# Nanobody design review: gluconokinase from Actinomycetes

Target, gluconokinase: MASPIVAMGVSGSGKSTVGAALAQRLRVPFADADDFHPPANIEKMTAGEPLNDDDRYPWLEAIGQWLAERCDSGGVMSCSALKRKYRDQLRRHCPNVEFLHLSGTPEVIAKRQSSRPGHFMPASLLASQFDTLEPLGDDERGLAIDVDQNIDAIIDTYVSQTATRTTEQEF

Starting nanobody (VHH), numbered sequentially along the chain like the target: QVQLQESGGGLVQPGGSLRLSCAASGSISRSNDMGWYRQAPGKQREPVAISSHIGVTRYAEPVKGRFTISRDNAQNKVYLQMNSLKPEDTAVYYCWLEDKATGETSWGQGTQVTVSS

Co-folded model of the target and the binder:
């Protein structure tokens, strides 16, 4: 039995790249949360307007449904999930969901943009995301892993630590 | 699996314009991000512009208002219209693609842009 995983973090942390590679390692489906935005959200983002929580609610419900369908079989979702209340909304759909926080300082994230293709962000927008970020609480299922290492090391660390935790809990 | 071919580079005077093209071929999902990076001599490769798979565009601060990214999703092509070129824009420009279904990233071999009086 495999719980679904949400690869979370600020833009430029490698959520999609690490998430897709992790899904491949675990032989489970991968999805990108951005694919679940309703058209109204895409219009706002294209115009440069920030989304508010009313915009996020139906988006997070769609992601939650994807997780619920895979709550016993597993999957990896790439989603920023920066606030605890967003994670709580997802958890209502699948209580067993694990959060992998791809964690790094603003300096590390900014430097990675030049060596890892993906979403990049101006310094002011990245600062805003760090201001929004609420790290995983001790009561939340998951772990934070430093992004200042290669993708294989991040995945090896996650798999190793969750395999140990699962074995200890199941006996 | 994915090959990227850039074209459109060259020598141009300050204030001039160039349009770069990049064609992607191979096994590409419908959900992909495409964009442009550049590398000046002696410097690290830096982002220039990205067009995400959902149609959102982002630009690096030095090029905002001067460069425009666009794409033809039916042909898997991305373009960079570069206006008001400055000597500081001199670099090798690389096309980039990320397949969002697999997480695989591909780079082109680059096209030289030289802005010189």
């Amino acid at each position: 039995m495999a719980s679904p995983i949400v690869a979370m973090g600020v833009s430029g942390s490698g959520k999609s790249t690490v998430g897709a590679a992790l899904a491949q390692r675990l032989r489970v489906p991968f999805a990108d949360a951005d694919d679940f935005h309703p058209p109204a959200n895409i219009e706002k983002m294209t115009a440069g307007e920030p989304l508010n929580d009313d915009d996020r609610y139906p988006w997070l419900e769609a992601i939650g449904q994807w997780l619920a369908e895979r709550c016993d079989s597993g999957g990896v979702m790439s989603c920023s999930a920066l606030k605890r209340k967003y994670r709580d909304q997802l958890r209502r759909h699948c209580p067993n969901v694990e959060f992998l926080h791809l964690s790094g300082t603003p300096e590390v994230i900014a430097k990675r943009q030049s060596s890892r293709p993906g979403h990049f962000m101006p310094a002011s927008l990245l600062a805003s995301q760090f201001d929004t970020l609420e790290p995983l609480g001790d009561d939340e299922r998951g772990l934070a892993i430093d992004v200042d290492q290669n993708i294989d090391a991040i995945i090896d660390t996650y798999v190793s630590q969750t395999a140990t935790r699962t074995t200890e809990q199941e006996f | 699996q994915v090959q990227l071919q850039e074209s459109g580079g060259g020598l141009v005077q300050p204030g001039g314009s160039l349009r770069l093209s990049c064609a992607a071929s191979g096994s590409i999902s419908r959900s992909n991000d495409m964009g442009w990076y550049r590398q000046a001599p002696g410097k690290q490769r830096e982002p220039v512009a990205i067009s995400s798979h959902i149609g959102v565009t982002r630009y690096a601060e030095p090029v905002k208002g001067r460069f425009t990214i666009s794409r033809d999703n039916a042909q898997n092509k991305v373009y960079l219209q570069m206006n008001s070129l400055k000597p500081e824009d001199t670099a090798v420009y690389y096309c980039w693609l990320e397949d969002k279904a697999t997480g695989e990233t591909s780079w082109g071999q680059g096209t030289q842009v030289t802005v010189s009086s």

All structures and effects on binding described here are computed, and none has been measured.

## CDR2 and its flank

Round 1 mutates the nanobody's Tyr59 to Leu, and predicted binding is essentially unchanged. Both side chains only graze the target's Phe120, so the aromatic ring appears to contribute little. Nearby, the binder's Ile54 picks up a contact with the target's Ile42, to no net benefit. The starting design remains the parent, the best design so far and the base for the next mutation.

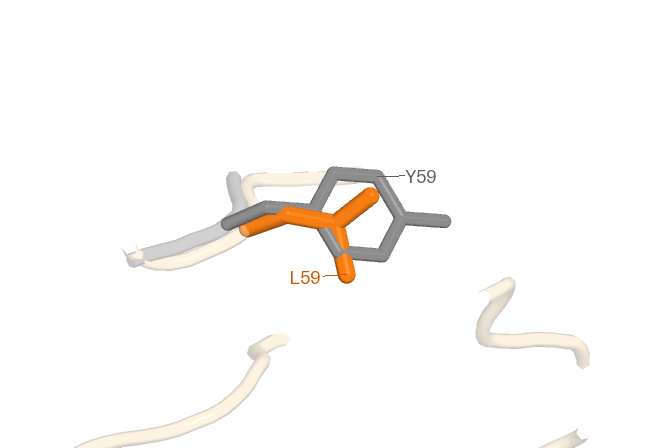
Tyr59 to Leu, with the old side chain in gray and the new one in orange; target residues are blue in close-ups, but none is near enough to be drawn here. These views use one predicted model apiece and draw its polar contacts as dashes; some don't hold up in repeat predictions, and the text doesn't count them.

In round 2, Ile54 to Thr makes a poorer predicted binder. The parent's isoleucine rests against the target's Asp34, while the variant cannot be placed on the target with confidence. Threonine keeps the branched shape but is smaller and more polar, which suggests that the lost hydrocarbon surface matters. Ile54 stays.

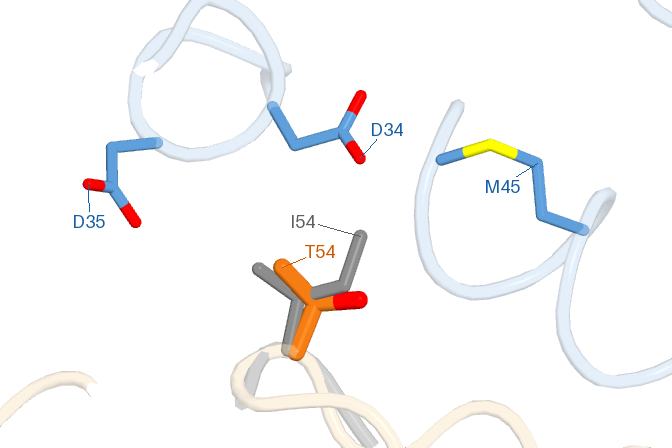
Ile54 to Thr, overlaid on the parent's pose, with the target's Asp34, Asp35 and Met45.

With Gly55 to Asp in round 3, the modelled interface deteriorates. The glycine makes only glancing contact with the target's Thr46, and the variant has no reliable pose to inspect. Its neighbours in the loop, His53 and Ile54, face the target's Asp35 and Asp34, so another negative charge may be unwelcome here. The mutation is dropped.

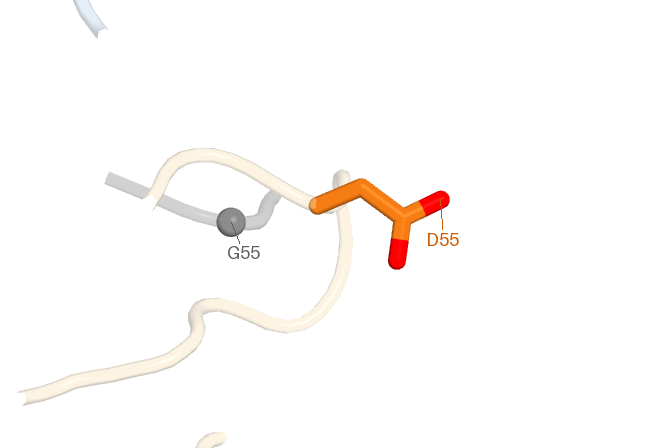
Gly55 to Asp, with no target residue close enough to be drawn.

## CDR3 near the target's Thr17 and Ala20

Round 4, Ala101 to Val, is expected to enhance affinity. The alanine has no consistent partner, whereas valine's extra methyl groups reach the target's Ala20 and make a small hydrophobic contact.

Other contacts appear too. The binder's Ser31 hydrogen-bonds to the target's Asp32, its Tyr37 hydrogen-bonds to the backbone of Pro117, and its Ile54 meets Ile42. The valine may therefore help settle the whole nanobody against the target. This variant becomes the parent.

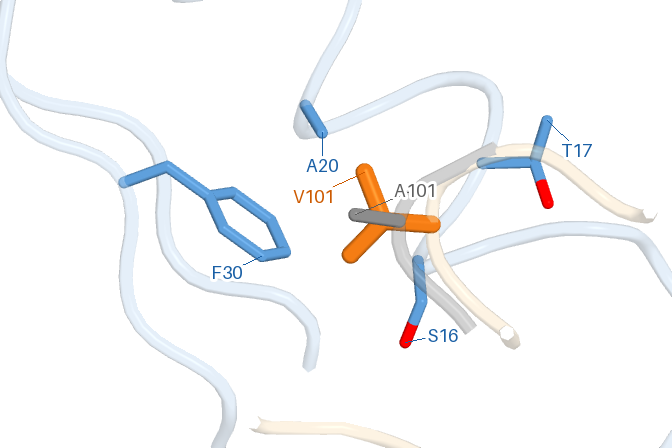
Ala101 to Val, with the old binder overlaid on the new pose, beside the target's Ser16, Thr17, Ala20 and Phe30.

Round 5 takes Gly103 to Arg, and the modelled interaction gets much weaker. The glycine lies at the fringe of the target's Thr17 and Arg116, and the variant yields no trustworthy pose. A long, positive side chain would plausibly crowd this spot and repel Arg116. The parent is unchanged.

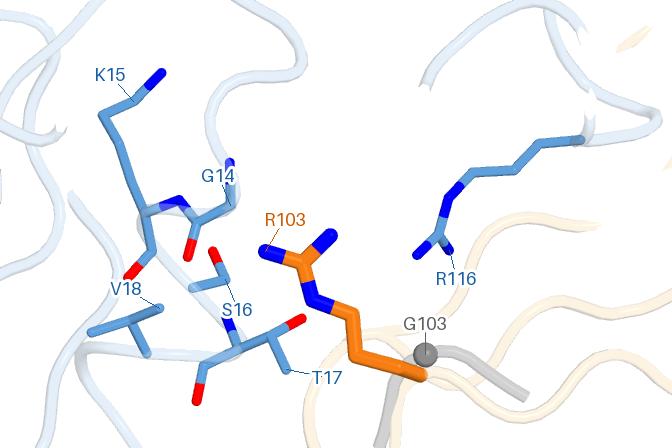
Gly103 to Arg, overlaid on the parent's pose, with the target's Gly14 through Val18 and Arg116.

Gly103 to Asp, in round 6, is predicted to bind better. Where glycine only brushed the surface, the aspartate forms a salt bridge with the target's Arg116. Together with the arginine result, this points to charge complementarity: the site has room for a short side chain and favors a negative one. Asp103 joins Val101 in the parent.

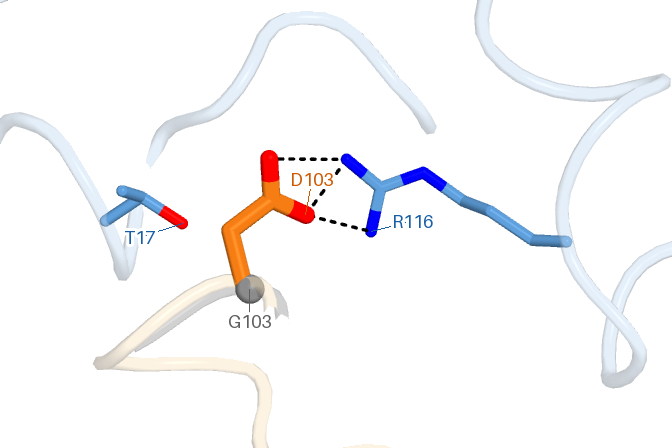
Gly103 to Asp, with the target's Thr17 and Arg116.

## CDR2 from the target's Asp34 to Met121

Round 7 mutates Arg58 to Asn, which is expected to reduce affinity. In this parent the arginine lies against the target's Met121, while the shorter asparagine contacts Phe120 instead. A backbone hydrogen bond to the target's Thr46 shifts from the binder's Thr57 to its Gly55. The binder's His53 and Glu98 also lose their packing against Asp35 and Arg116, respectively.

Arginine's long aliphatic stem can serve as a packing surface, and shortening it seems to unsettle the interface well beyond this position. Arg58 is retained.

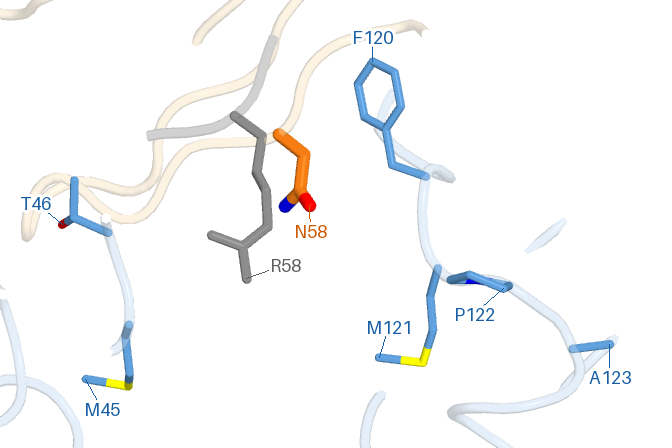
Arg58 to Asn, with the target's Met45, Thr46 and Phe120 through Ala123.

Round 8, Arg58 to Tyr, gives a far poorer predicted binder. The arginine's contact with the target's Met121 has no clear replacement, as the variant's pose is uncertain. Since neither a small amide nor a rigid ring substitutes, the position probably needs arginine's reach and flexibility, and perhaps its charge. The parent stands.

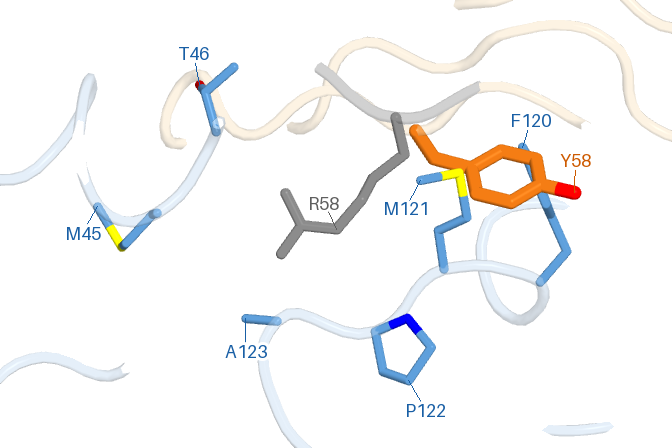
Arg58 to Tyr, overlaid on the parent's pose, with the target's Met45, Thr46 and Phe120 through Ala123.

Gly55 to Arg in round 9 leaves the modelled interaction about as strong as before. Like the glycine, the arginine only skims the target's Ile42 and Thr46, and the binder's Ile50 loses its contact with Gly118. Because such a large residue is tolerated, the penalty for aspartate in round 3 more likely reflects charge than crowding. The mutation is not carried forward.

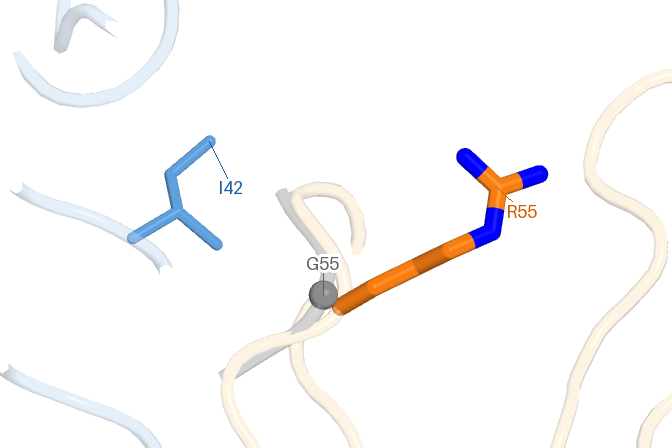
Gly55 to Arg, with the target's Ile42.

In round 10, Ile54 to Trp, the modelled interface deteriorates sharply. The parent's isoleucine fits against the target's Asp34 and Ile42, but no convincing pose emerges with tryptophan. Read alongside threonine, this suggests a snug site that suits a medium-sized aliphatic residue and cannot accommodate an indole ring. Ile54 is kept.

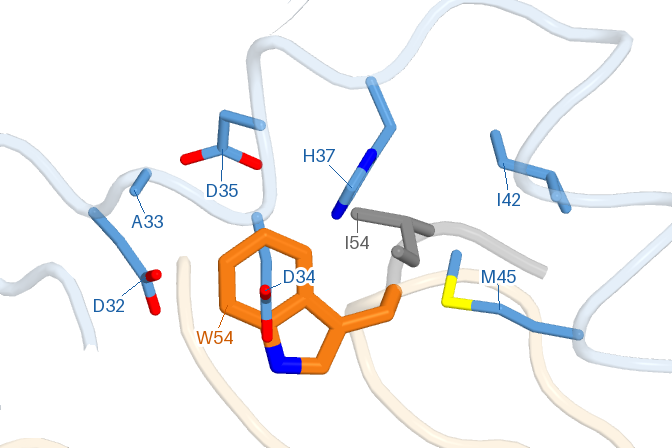
Ile54 to Trp, overlaid on the parent's pose, with the target's Asp32 through Asp35, His37, Ile42 and Met45.

## The target's Gly118 and Phe120

Round 11 changes Ile50 to Phe, and the modelled interaction gets stronger. The partners are the same before and after, the target's Gly118 and Phe120, so the contacts alone do not explain the gain. A flat ring may cover the exposed backbone of a glycine more fully and pair well with the neighbouring aromatic side chain. The binder's His53 loses some packing against the target's Asp35, a cost that is evidently outweighed. The parent now carries Phe50, Val101 and Asp103.

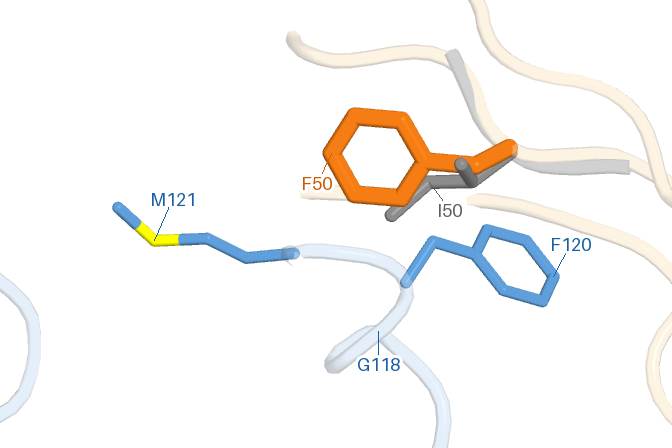
Ile50 to Phe, with the target's Gly118, Phe120 and Met121.

Phe50 to Arg, in round 12, is predicted to bind much worse. The ring that covers the target's Gly118 and Phe120 is gone, and the variant has no dependable placement. Both isoleucine and phenylalanine sit well here, so the likely problem is burying a charge against a nonpolar patch. Phe50 remains.

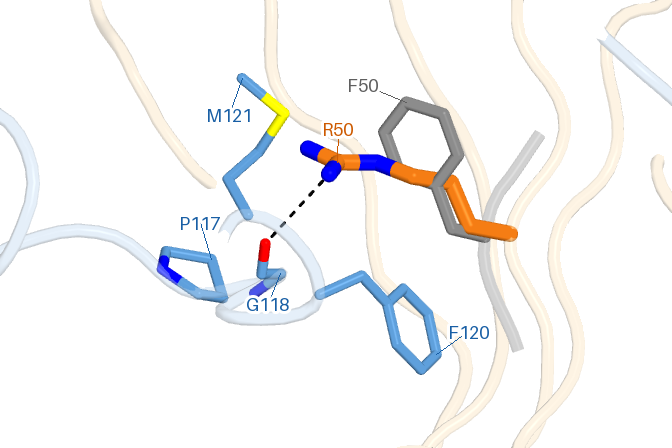
Phe50 to Arg, overlaid on the parent's pose, with the target's Pro117, Gly118, Phe120 and Met121.

## CDR3 and the target's charged residues

Round 13 mutates Asp103 to Glu, and the result is a poorer predicted binder. The longer side chain gives up the salt bridge with the target's Arg116 for one with Arg112, and it also presses against and hydrogen-bonds to Thr17. Meanwhile, the binder's Lys100 loses its backbone-to-backbone hydrogen bond with Thr17.

The new contacts do not compensate. The extra methylene apparently redirects the charge and disturbs how the loop is seated, so the parent keeps Asp103.

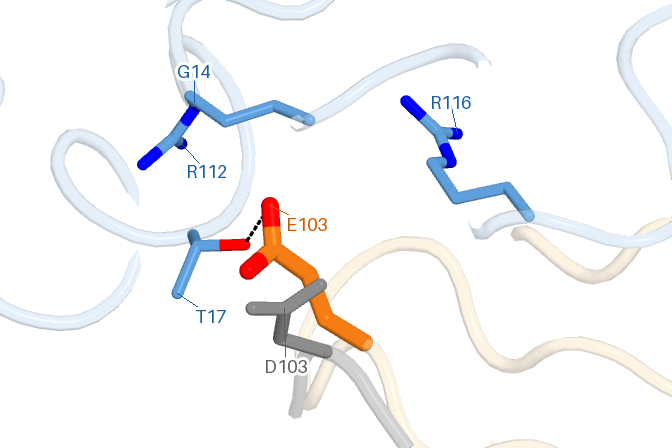
Asp103 to Glu, with the target's Gly14, Thr17, Arg112 and Arg116.

The modelled interaction gets weaker in round 14, with Lys100 to Arg. The lysine forms salt bridges with the target's Asp32 and Asp34, while its backbone hydrogen-bonds to Thr17. Arginine preserves the salt bridges and adds a hydrogen bond to Ser16, but it loses the backbone-to-backbone bond with Thr17.

The surrounding network suffers too. The binder's Arg30 loses its salt bridge with the target's Asp35, Ser31 its hydrogen bond to Asp32, and His53 its hydrogen bond to Asp35, although His53 gains contact with Asp34. The broader guanidinium group probably displaces these neighbours. Lys100 stays.

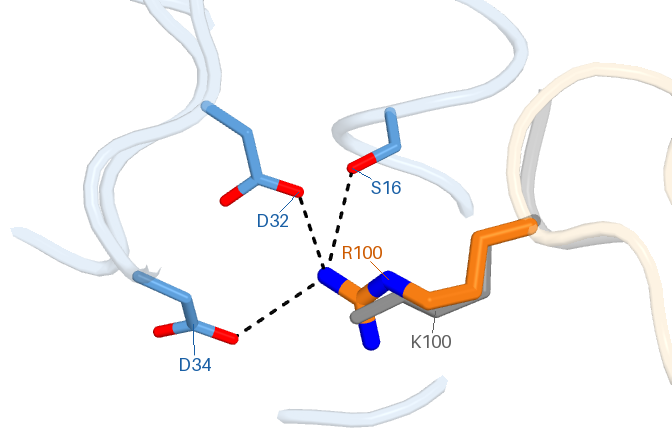
Lys100 to Arg, with the target's Ser16, Asp32 and Asp34.

Round 15, Asp103 to Tyr, is expected to reduce affinity greatly. Tyrosine cannot form the salt bridge with the target's Arg116, and the variant's pose is unresolved. Lost charge is unlikely to be the whole reason, since glycine also supports a well-defined complex. As with arginine, bulk probably counts against it, and the mutation is set aside.

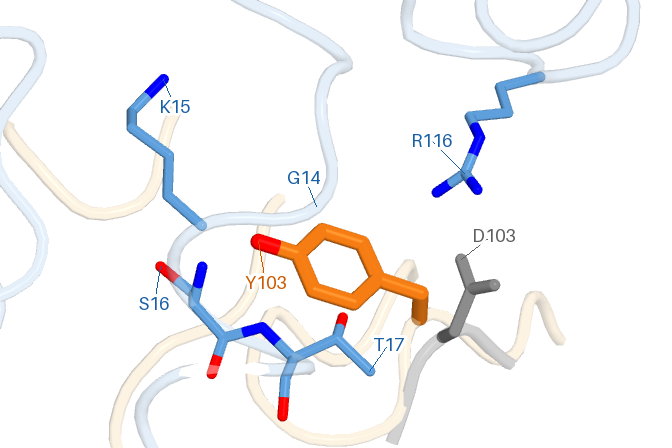
Asp103 to Tyr, overlaid on the parent's pose, with the target's Gly14 through Thr17 and Arg116.

Lys100 to Val in round 16 makes the modelled interface deteriorate badly. Valine keeps a backbone hydrogen bond to the target's Thr17 but loses the backbone-to-backbone one, along with the salt bridges to Asp32 and Asp34. The binder's Ser31 also releases Asp32, and its Val101 leaves Ala20. The much larger penalty than with arginine suggests that positive charge here anchors CDR3. The parent is unchanged.

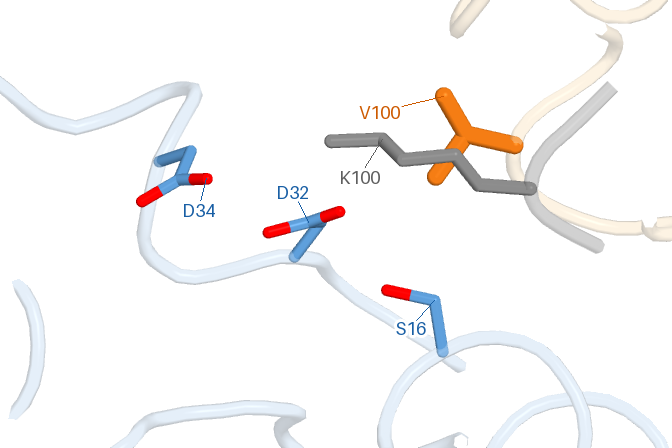
Lys100 to Val, with the target's Ser16, Asp32 and Asp34.

## Position 50 and the target's Phe120

Round 17 mutates Phe50 to Lys, which is predicted to bind far worse. The phenylalanine lies across the target's Gly118 and Phe120, whereas the lysine variant cannot be positioned reliably. This matches the arginine result and supports the inference that a long aliphatic stem cannot offset a positive charge in this patch. Phe50 is kept.

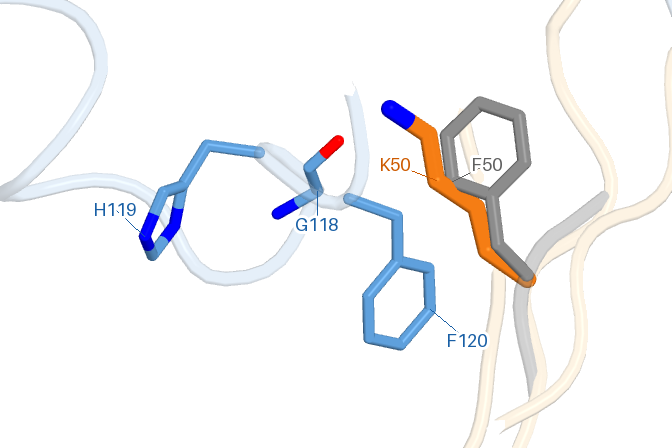
Phe50 to Lys, overlaid on the parent's pose, with the target's Gly118, His119 and Phe120.

## The interface as a whole

The best design is the parent from round 11, which combines Ile50 to Phe, Ala101 to Val and Gly103 to Asp. Its interface is modelled with confidence, and it is predicted to bind far better than the starting nanobody.

Its sequence is: QVQLQESGGGLVQPGGSLRLSCAASGSISRSNDMGWYRQAPGKQREPVAFSSHIGVTRYAEPVKGRFTISRDNAQNKVYLQMNSLKPEDTAVYYCWLEDKVTDETSWGQGTQVTVSS

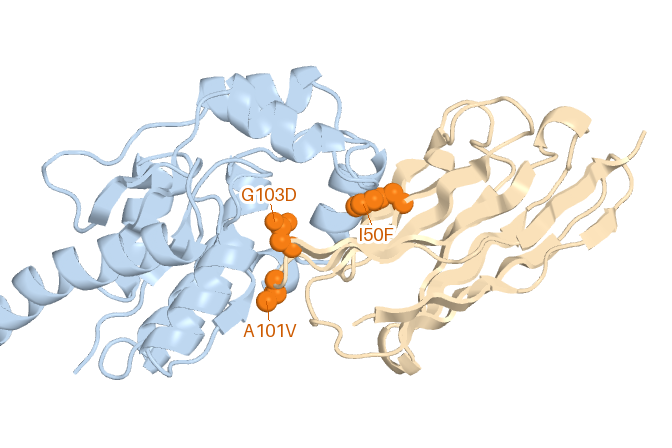
The whole complex, with the target in pale blue, the binder in pale orange and the side chains that differ from the start as orange spheres.

The predictions favor nonpolar cover for the target's loop from Pro117 to Met121. The binder's Tyr37, Trp96, Thr105 and Trp107 surround Pro117, and Pro47, Phe50 and Arg58 meet Phe120. Of the residues tried, phenylalanine is preferred at position 50 and long, flexible arginine at 58. Hydrophobic contacts elsewhere come from Ile54 and Val56 around the target's Ile42, and from Val101 against its Ala20.

They also favor opposite charges of the proper length. Lys100 pairs with the target's Asp32 and Asp34, supported by Arg30, Ser31 and His53 along the same acidic stretch. Asp103 and Glu98 pair with the target's Arg116. Even the conservative swaps to Arg100 and Glu103 weaken the modelled interaction, and both cost the backbone-to-backbone bond with the target's Thr17.

The predictions argue against positive charge at binder position 50, loss of charge at 100, bulky residues at 54 and 103, threonine at 54, aspartate at 55, and asparagine or tyrosine at 58. Leucine at 59 and arginine at 55 are tolerated but bring no predicted gain.